The target is CG31294, from Drosophila.

Target sequence: MHEHQHEQLHEDFLAQPSKVNDLMKFISDIANANKMELGNCEYRRTMYDKAIEFYSRGLDYITDTPVLFCNRALCYIKKRDFKRALMDLEHVLNDLDQKCLRAWLYKAGALKRLNNEAGFEECIDNARRFNRANLAYVDVFLEKMRSDF

Starting binder sequence: MRRRLTFEELVEQALRRFRRIVLAIIPGGLDEEDARLKAERISDPEIREAALAMVEAYYSGDKEGFIERAVELFEVILEKAVERERRR

This is the structural model for those sequences.
Amino acid sequence: MHEHQHEQLHEDFLAQPSKVNDLMKFISDIANANKMELGNCEYRRTMYDKAIEFYSRGLDYITDTPVLFCNRALCYIKKRDFKRALMDLEHVLNDLDQKCLRAWLYKAGALKRLNNEAGFEECIDNARRFNRANLAYVDVFLEKMRSDF
Amino acid sequence: MRRRLTFEELVEQALRRFRRIVLAIIPGGLDEEDARLKAERISDPEIREAALAMVEAYYSGDKEGFIERAVELFEVILEKAVERERRR
């Protein structure tokens, strides 16, 4: 009995494509944000495999989230899986946000660990070139990276 | 002031309520038990049941099921908004 009212209401709602899009985008955004929060919690507990799983689930909801790729890449770096980290970071820089400071700096760190000094210096140069308002942060990152070696 | 709300206005009202409910449950609950407890506090039994189904699908890792249960929760909320307006 109520099924016919549900179907009529559902059809009337579907006739408003901007509202349907608003609903579907909100659902995806909330799941993406929640998976990021869960991943961050596991990252702080140094549970990098679990953090990677949560970040990956967030990317299943919204496939082009630079923050999630950078977060996942940092997990790979902590696991010393520099190849997978570079894959995520290069995707950000080539396809999503050429200026992404975190992606340049994490890529620099990964390349340094792989003994690619030329690639490291190129990434630092690009980090500075695209982020002139944040040069102090680049310098702080370099200091931390040097102390970690 | 007292005019009947259009269907479009009822949809927008339902969307605002839906967002508030989901934001209280999913981002506020970092694990399934916390989210379930928040959903259990909903007084309307049909909305509560739909919210609990959404939580179960979400934390089971069922992406398509989560989306479907969330849409069903929204539709229950919309149905309640339409019925409330018809009774005015």

All the structures here are computed, and each change in binding reflects how a structure prediction model judges the interface rather than any measurement.

## Mutant 1: F7Y and R20S

We begin with F7Y and R20S. In the binder's first helix, F7 lies against target L9, D12, F13 and Q16, while R20 has no lasting contact.

By the model, this mutant is less likely to bind, so we keep the starting sequence as parent. Y7 retains target L9 and hydrogen bonds to the backbone of F13, but binder L15 loses its contacts. Satisfying the new hydroxyl may disturb the neighboring packing, though R20S could also contribute.

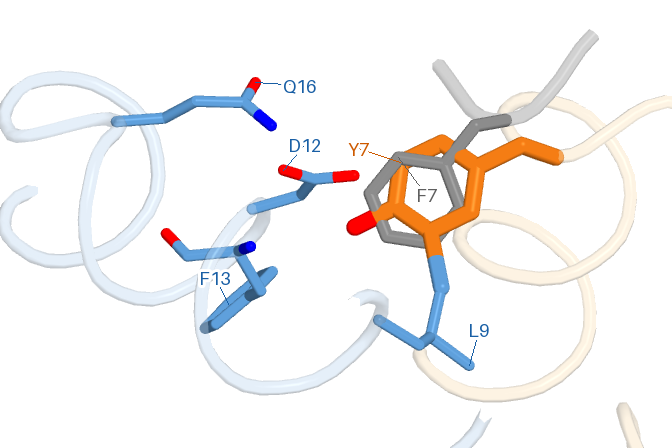
F7Y beside target L9, D12, F13 and Q16, with the old side chain gray, the new one orange and target residues blue. These views use one predicted model apiece and draw its polar contacts as dashes; the description keeps to bonds found in a majority of the models.

## Mutant 2: E12S, L15E and F74R

Next come E12S, L15E and F74R. In helix 1, E12 forms a salt bridge with target K19, and L15 touches target K19 and L23. F74, in helix 4, rests on target F13 and L23.

The predicted effect is strongly negative, and the model cannot place the binder with confidence. Putting charges against a hydrophobic patch while removing a salt bridge is plausibly costly, but we cannot apportion the blame.

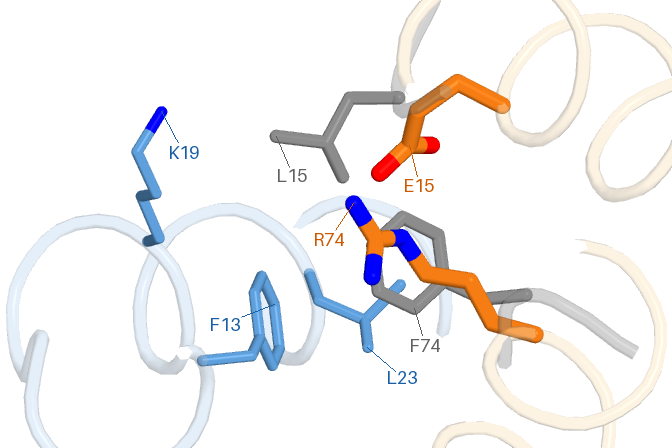
F74R and L15E with target F13, K19 and L23.

## Mutant 3: L30I and A70M

Here we have L30I and A70M. The loop residue L30 touches target E37 and L38, and A70 in helix 4 meets target I27.

This mutant is expected to be a weaker binder. The isoleucine makes no stable contact, while M70 reaches target F26, I27 and I30. The binder shifts, and its L23, I26 and P27 all lose target I30. The long methionine may be crowding a site that alanine already fits.

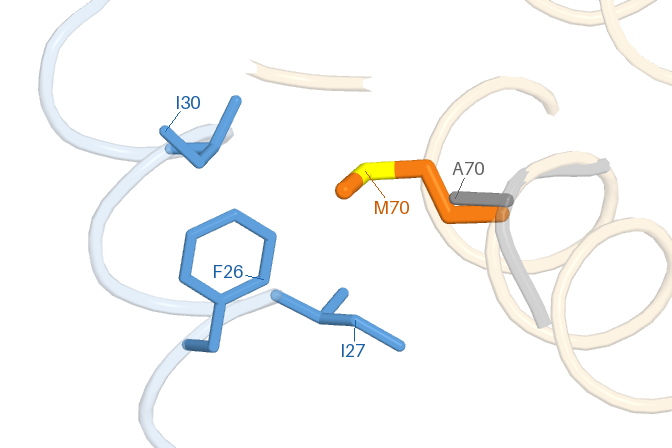
A70M with target F26, I27 and I30, the old binder overlaid on the new position.

## Mutant 4: L30M, Y58Q and F74Y

Now take L30M, Y58Q and F74Y. Binder L30 meets target E37 and L38, and binder F74 meets target F13 and L23. Y58, in helix 3, lies along target A31, N34 and K35, hydrogen bonding to N34 and the A31 backbone.

Binding becomes less likely, by the model. M30 moves to target C41, and Y74 keeps the old partners. Q58 hydrogen bonds to target N34 and K35 but gives up A31. Lost packing there could explain the result, as could a hydroxyl at the greasy site around position 74.

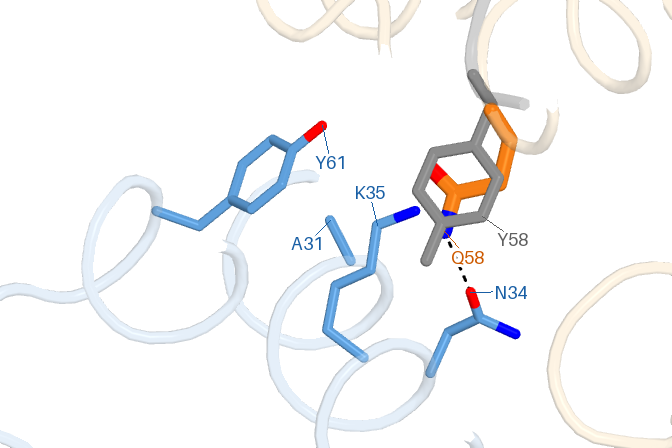
Y58Q with target A31, N34, K35 and Y61.

## Mutant 5: E8S, L15Y and E75D

The substitutions are E8S, L15Y and E75D. Binder E8 grazes target Q16 and K19, L15 touches target K19 and L23, and E75 in helix 4 hydrogen bonds to target H10.

The predicted effect is negative. S8 stays peripheral, D75 keeps the hydrogen bond, and Y15 reaches target D22, L23 and F26. However, binder F7 and L78 lose target L9, which only V82 picks up. The larger ring or the shorter acid may pull the helices out of register.

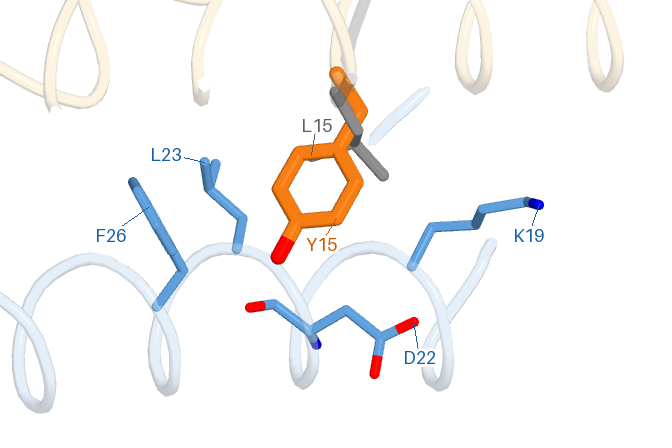
L15Y with target K19, D22, L23 and F26.

## Mutant 6: F7W, E8K and Y58Q

Consider F7W, E8K and Y58Q. Binder F7 covers the target surface from L9 to Q16, E8 sits at the edge near target K19, and Y58 lies along target A31, N34 and K35.

We get a mutant expected to be a much weaker binder, with no reliable placement. A bulkier ring, a positive charge near target K19 and lost packing at position 58 are all possible causes.

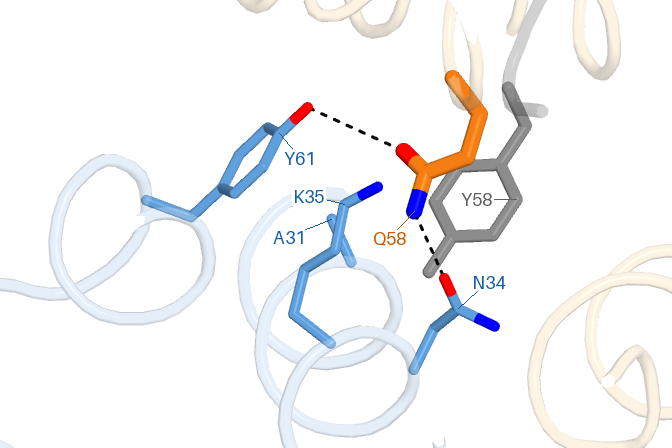
Y58Q alongside target A31, N34, K35 and Y61.

## Mutant 7: F7Q and R19A

With F7Q and R19A, both changes fall in helix 1. F7 contacts target L9, D12, F13 and Q16, and R19 leans on target F26.

By the model, binding is far less likely, and no trustworthy arrangement emerges. Arginine's long side chain can cover an aromatic ring as alanine cannot, so exposing target F26 may matter, although F7Q is not tested separately.

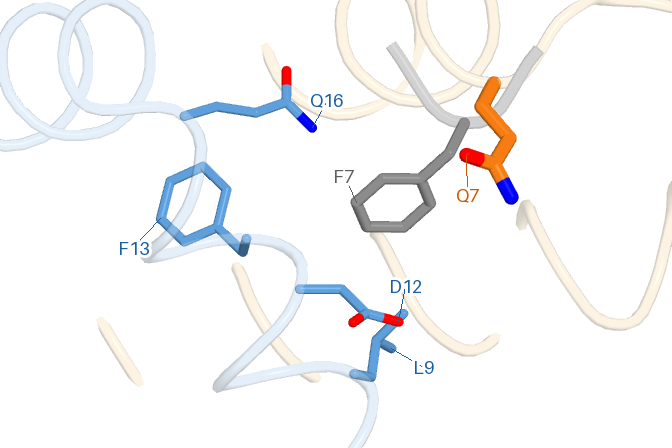
F7Q with target L9, D12, F13 and Q16, the mutant overlaid on the parent's position.

## Mutant 8: I26V, L30D and E79D

We turn to I26V, L30D and E79D. In the binder's loop, I26 touches target I30 and N34, and L30 touches target E37 and L38. E79, in helix 4, hydrogen bonds to target H6 and contacts L9.

The predicted effect is large and negative. V26 keeps target N34 but loses I30, D30 sits against target L38 and F54, and D79 keeps only H6. Less hydrophobic cover and a carboxylate among nonpolar residues probably both hurt.

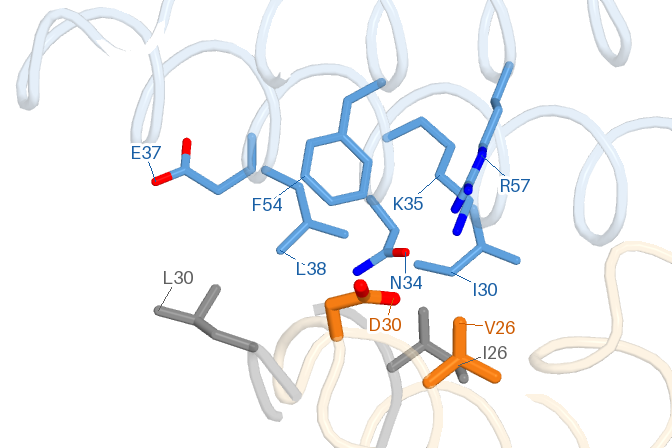
I26V and L30D with target I30, N34, K35, E37, L38, F54 and R57.

## Mutant 9: G28K and V71L

This mutant carries G28K and V71L. G28 in the loop has no persistent contact, and V71 in helix 4 only brushes target L23, M24 and I27.

It is expected to be a stronger binder and becomes the parent sequence. K28 meets target E37, while L71 remains a light contact. Binder I67 gains target M24, and E75 settles against target H10. A lysine near an acid may help, as may leucine's preference for helices.

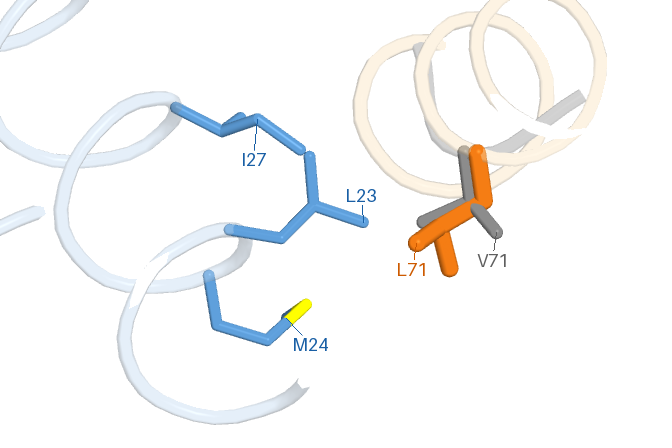
V71L with target L23, M24 and I27.

## Mutant 10: E12A and K63F

On the new parent, we examine E12A and K63F. Binder E12 pairs with target K19. K63, in helix 4, hydrogen bonds to the backbone of target D60 and touches Y61.

This one is much less likely to bind, by the model. A12 scarcely reaches target K19, though binder E8 takes over the salt bridge. F63 lies against target K35 and Y61 without the hydrogen bond, and nearby packing on target I30, A31 and N34 rearranges. Either lost polar contact could be responsible.

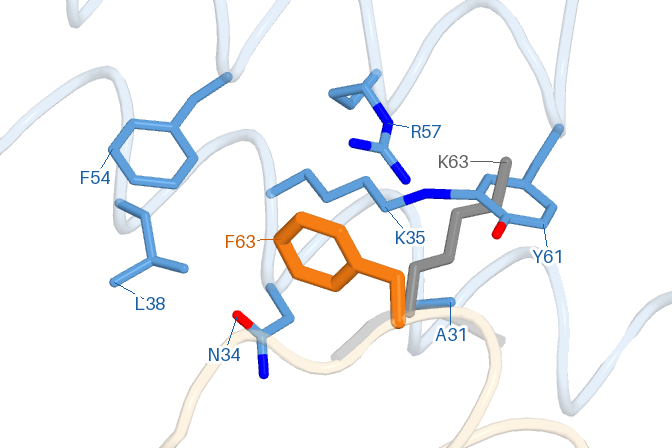
K63F with target A31, N34, K35, L38, F54, R57 and Y61, the old binder overlaid on the new position.

## Mutant 11: F66Y, I67Q and E79K

F66Y, I67Q and E79K all lie in helix 4. F66 touches target I27 and Y61, I67 touches target M24, and E79 engages target H6 and L9.

The predicted effect is positive, and all three carry forward. Y66 keeps its packing and adds a hydrogen bond to the backbone of target I27. Q67 spans target M24 and I27, while K79 makes little contact. Adding a polar anchor without sacrificing the ring is an attractive explanation, but it is not isolated.

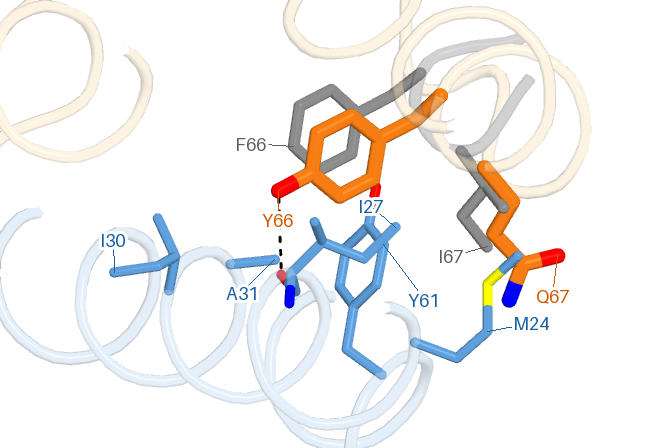
F66Y and I67Q with target M24, I27, I30, A31 and Y61.

## Mutant 12: F7A and Y58L

Next are F7A and Y58L. In this parent, F7 touches target L9 and D12. Y58 contacts target A31, N34, K35 and Y61, with a hydrogen bond to N34.

By the model, the mutant is more likely to bind, so it is our new parent sequence. A7 hardly touches the target, and L58 keeps target A31 while making a backbone hydrogen bond to K35. Binder Y59 now bonds to target N34, Y66 gains target A31, and L15 moves onto target F13. Smaller side chains may let their neighbors settle in.

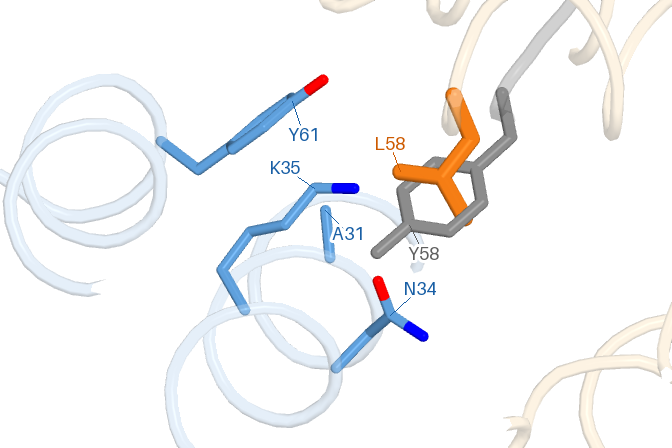
Y58L with target A31, N34, K35 and Y61.

## Mutant 13: V11I and K79R

Here the substitutions are V11I and K79R. V11 in helix 1 rests on target F13, and K79 now rests on target H6.

Predicted binding is essentially unchanged, and the parent stays. Both new residues keep the same partners, though binder F74 loses target H10. These sites seem to tolerate conservative changes.

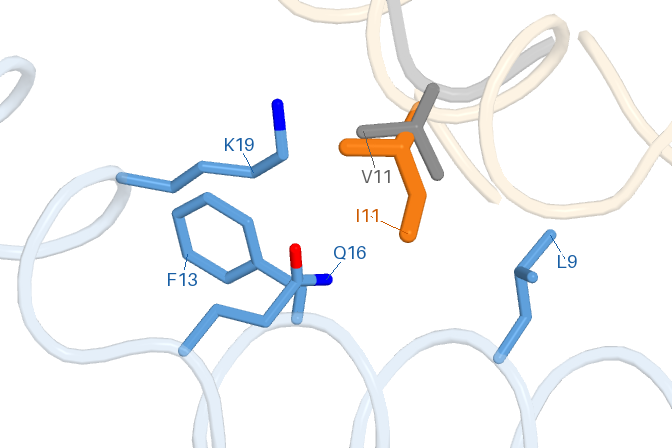
V11I with target L9, F13, Q16 and K19.

## Mutant 14: G29P and K63L

Now we look at G29P and K63L. The backbone of loop residue G29 hydrogen bonds to target N34, while K63 bonds to the backbone of target D60 and touches Y61.

A weaker binder is expected. P29 loses steady contact, and L63 touches target D60 and Y61 without a hydrogen bond. Proline restricts the loop and has no amide hydrogen, and leucine cannot replace lysine's amino group, so either could explain the loss.

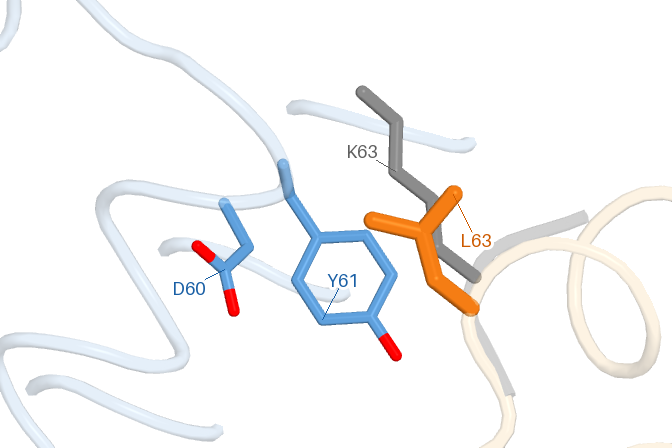
K63L with target D60 and Y61.

## Mutant 15: V11L and L58Y

V11L comes with L58Y, which restores the original tyrosine. Binder V11 touches target F13, and L58 contacts target A31 and the K35 region through a backbone hydrogen bond.

The predicted effect is negative. L11 adds target L9, and Y58 regains its broad contacts, but binder Y59 loses target N34 and Y66 loses target A31. This mirrors mutant 12 and suggests that leucine suits its neighbors better, although V11L may contribute.

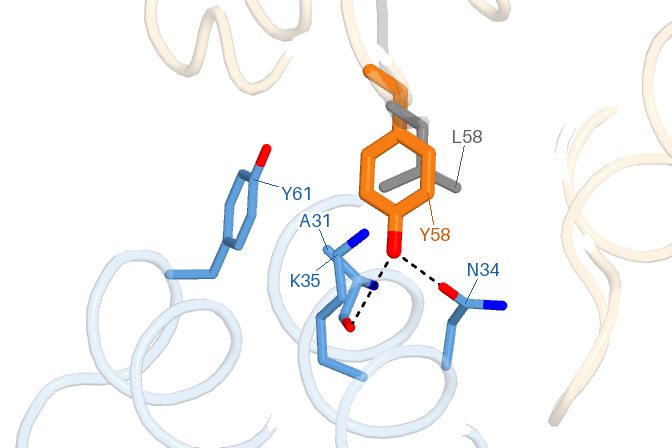
L58Y with target A31, N34, K35 and Y61.

## Mutant 16: F18L and K79E

Take F18L and K79E. F18, in helix 1, sits among target L23, F26 and I27, and K79 touches target H6.

By the model, binding is about as likely as before, and we keep the parent. L18 retains only target L23, while E79 still meets target H6. Unless the effects cancel, neither the ring nor the sign of the charge is critical. The contacts do not explain why the lost packing costs so little.

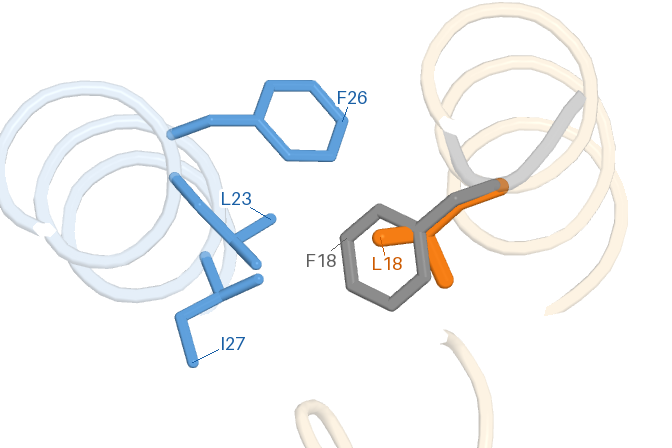
F18L with target L23, F26 and I27.

## Mutant 17: R19H and L23I

In R19H and L23I, we change neighboring turns of helix 1. Both original residues lie against target F26.

The predicted effect is neutral, so neither is carried forward. H19 and I23 both keep that contact, suggesting that the target's ring accepts cover of several shapes.

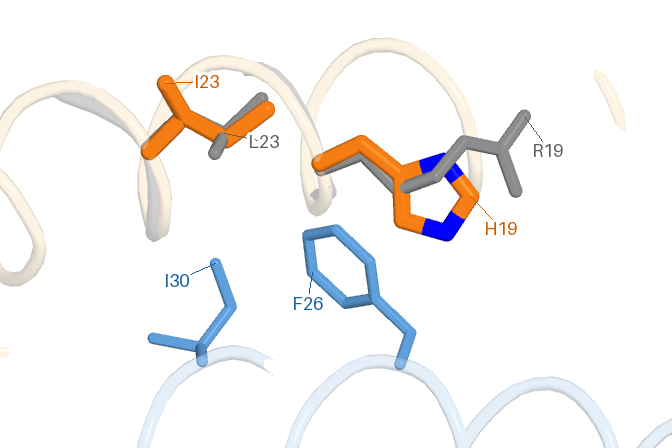
L23I and R19H with target F26 and I30.

## Mutant 18: L10A, L30D and Q67L

These substitutions are L10A, L30D and Q67L. L10 in helix 1 skims target Q5 and L9, L30 touches target E37, and Q67 touches target M24 and I27.

The mutant is less likely to bind, by the model. A10 loses contact, D30 only grazes target N34 and L38, and L67 keeps the glutamine's partners. An acid near target E37 is a reasonable suspect, though the other changes may share the cost.

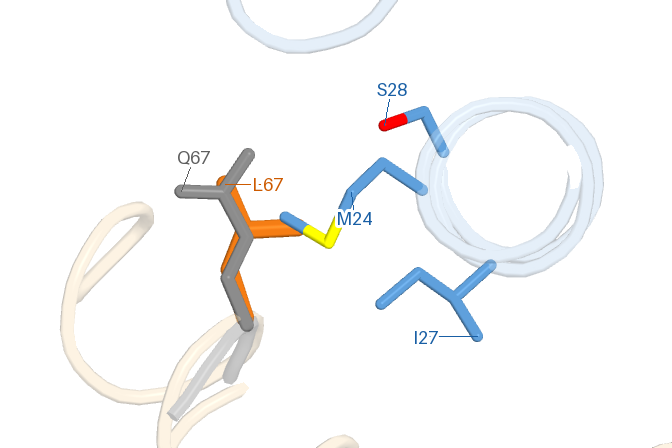
Q67L with target M24, I27 and S28.

## What this target wants

The best design overall is mutant 12, which is expected to be a much stronger binder than the start and has a confidently predicted interface. It carries F7A, G28K, Y58L, F66Y, I67Q, V71L and E79K.

Final binder sequence: MRRRLTAEELVEQALRRFRRIVLAIIPKGLDEEDARLKAERISDPEIREAALAMVEALYSGDKEGYQERALELFEVILKKAVERERRR

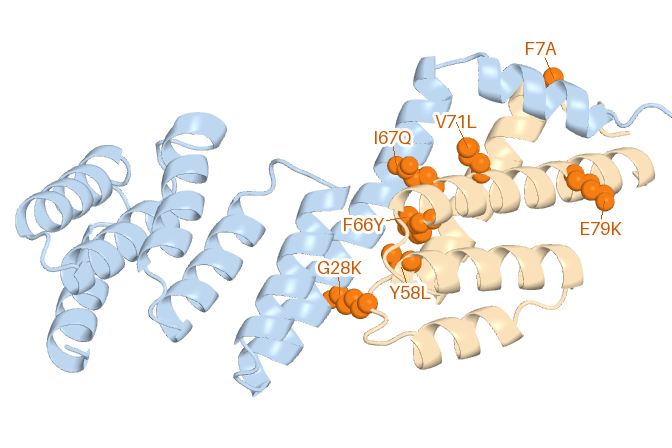
The final complex, with the target pale blue, the binder pale orange and side chains that differ from the start as orange spheres.

The predictions favor hydrophobic cover for target F13, L23, F26, I27 and I30. Binder V11, L15, F18, V22, L23 and I26 supply it from helix 1 and the loop, with A70 and F74 from helix 4. Further along, L78 and V82 meet the target's first helix, and E75 hydrogen bonds to target H10.

Around target A31, N34 and Y61, the model favors a close fit with well-placed hydrogen bonds. That means a compact leucine at binder position 58, tyrosines at 59 and 66, glycine at 29 and lysine at 63. Alanine suffices at position 7, while positions 18 and 79 appear forgiving, and 19 and 23 accept other side chains that cover target F26.

Most substitutions come in groups, so the warnings are inferences. The predictions argue against charges at binder positions 15 and 74, an acid at 30, extra bulk at 70, and removing E12 or the hydrogen bonds of G29 and K63. Above all, they favor side chains that leave their neighbors well seated, even when a larger one would touch more of the target.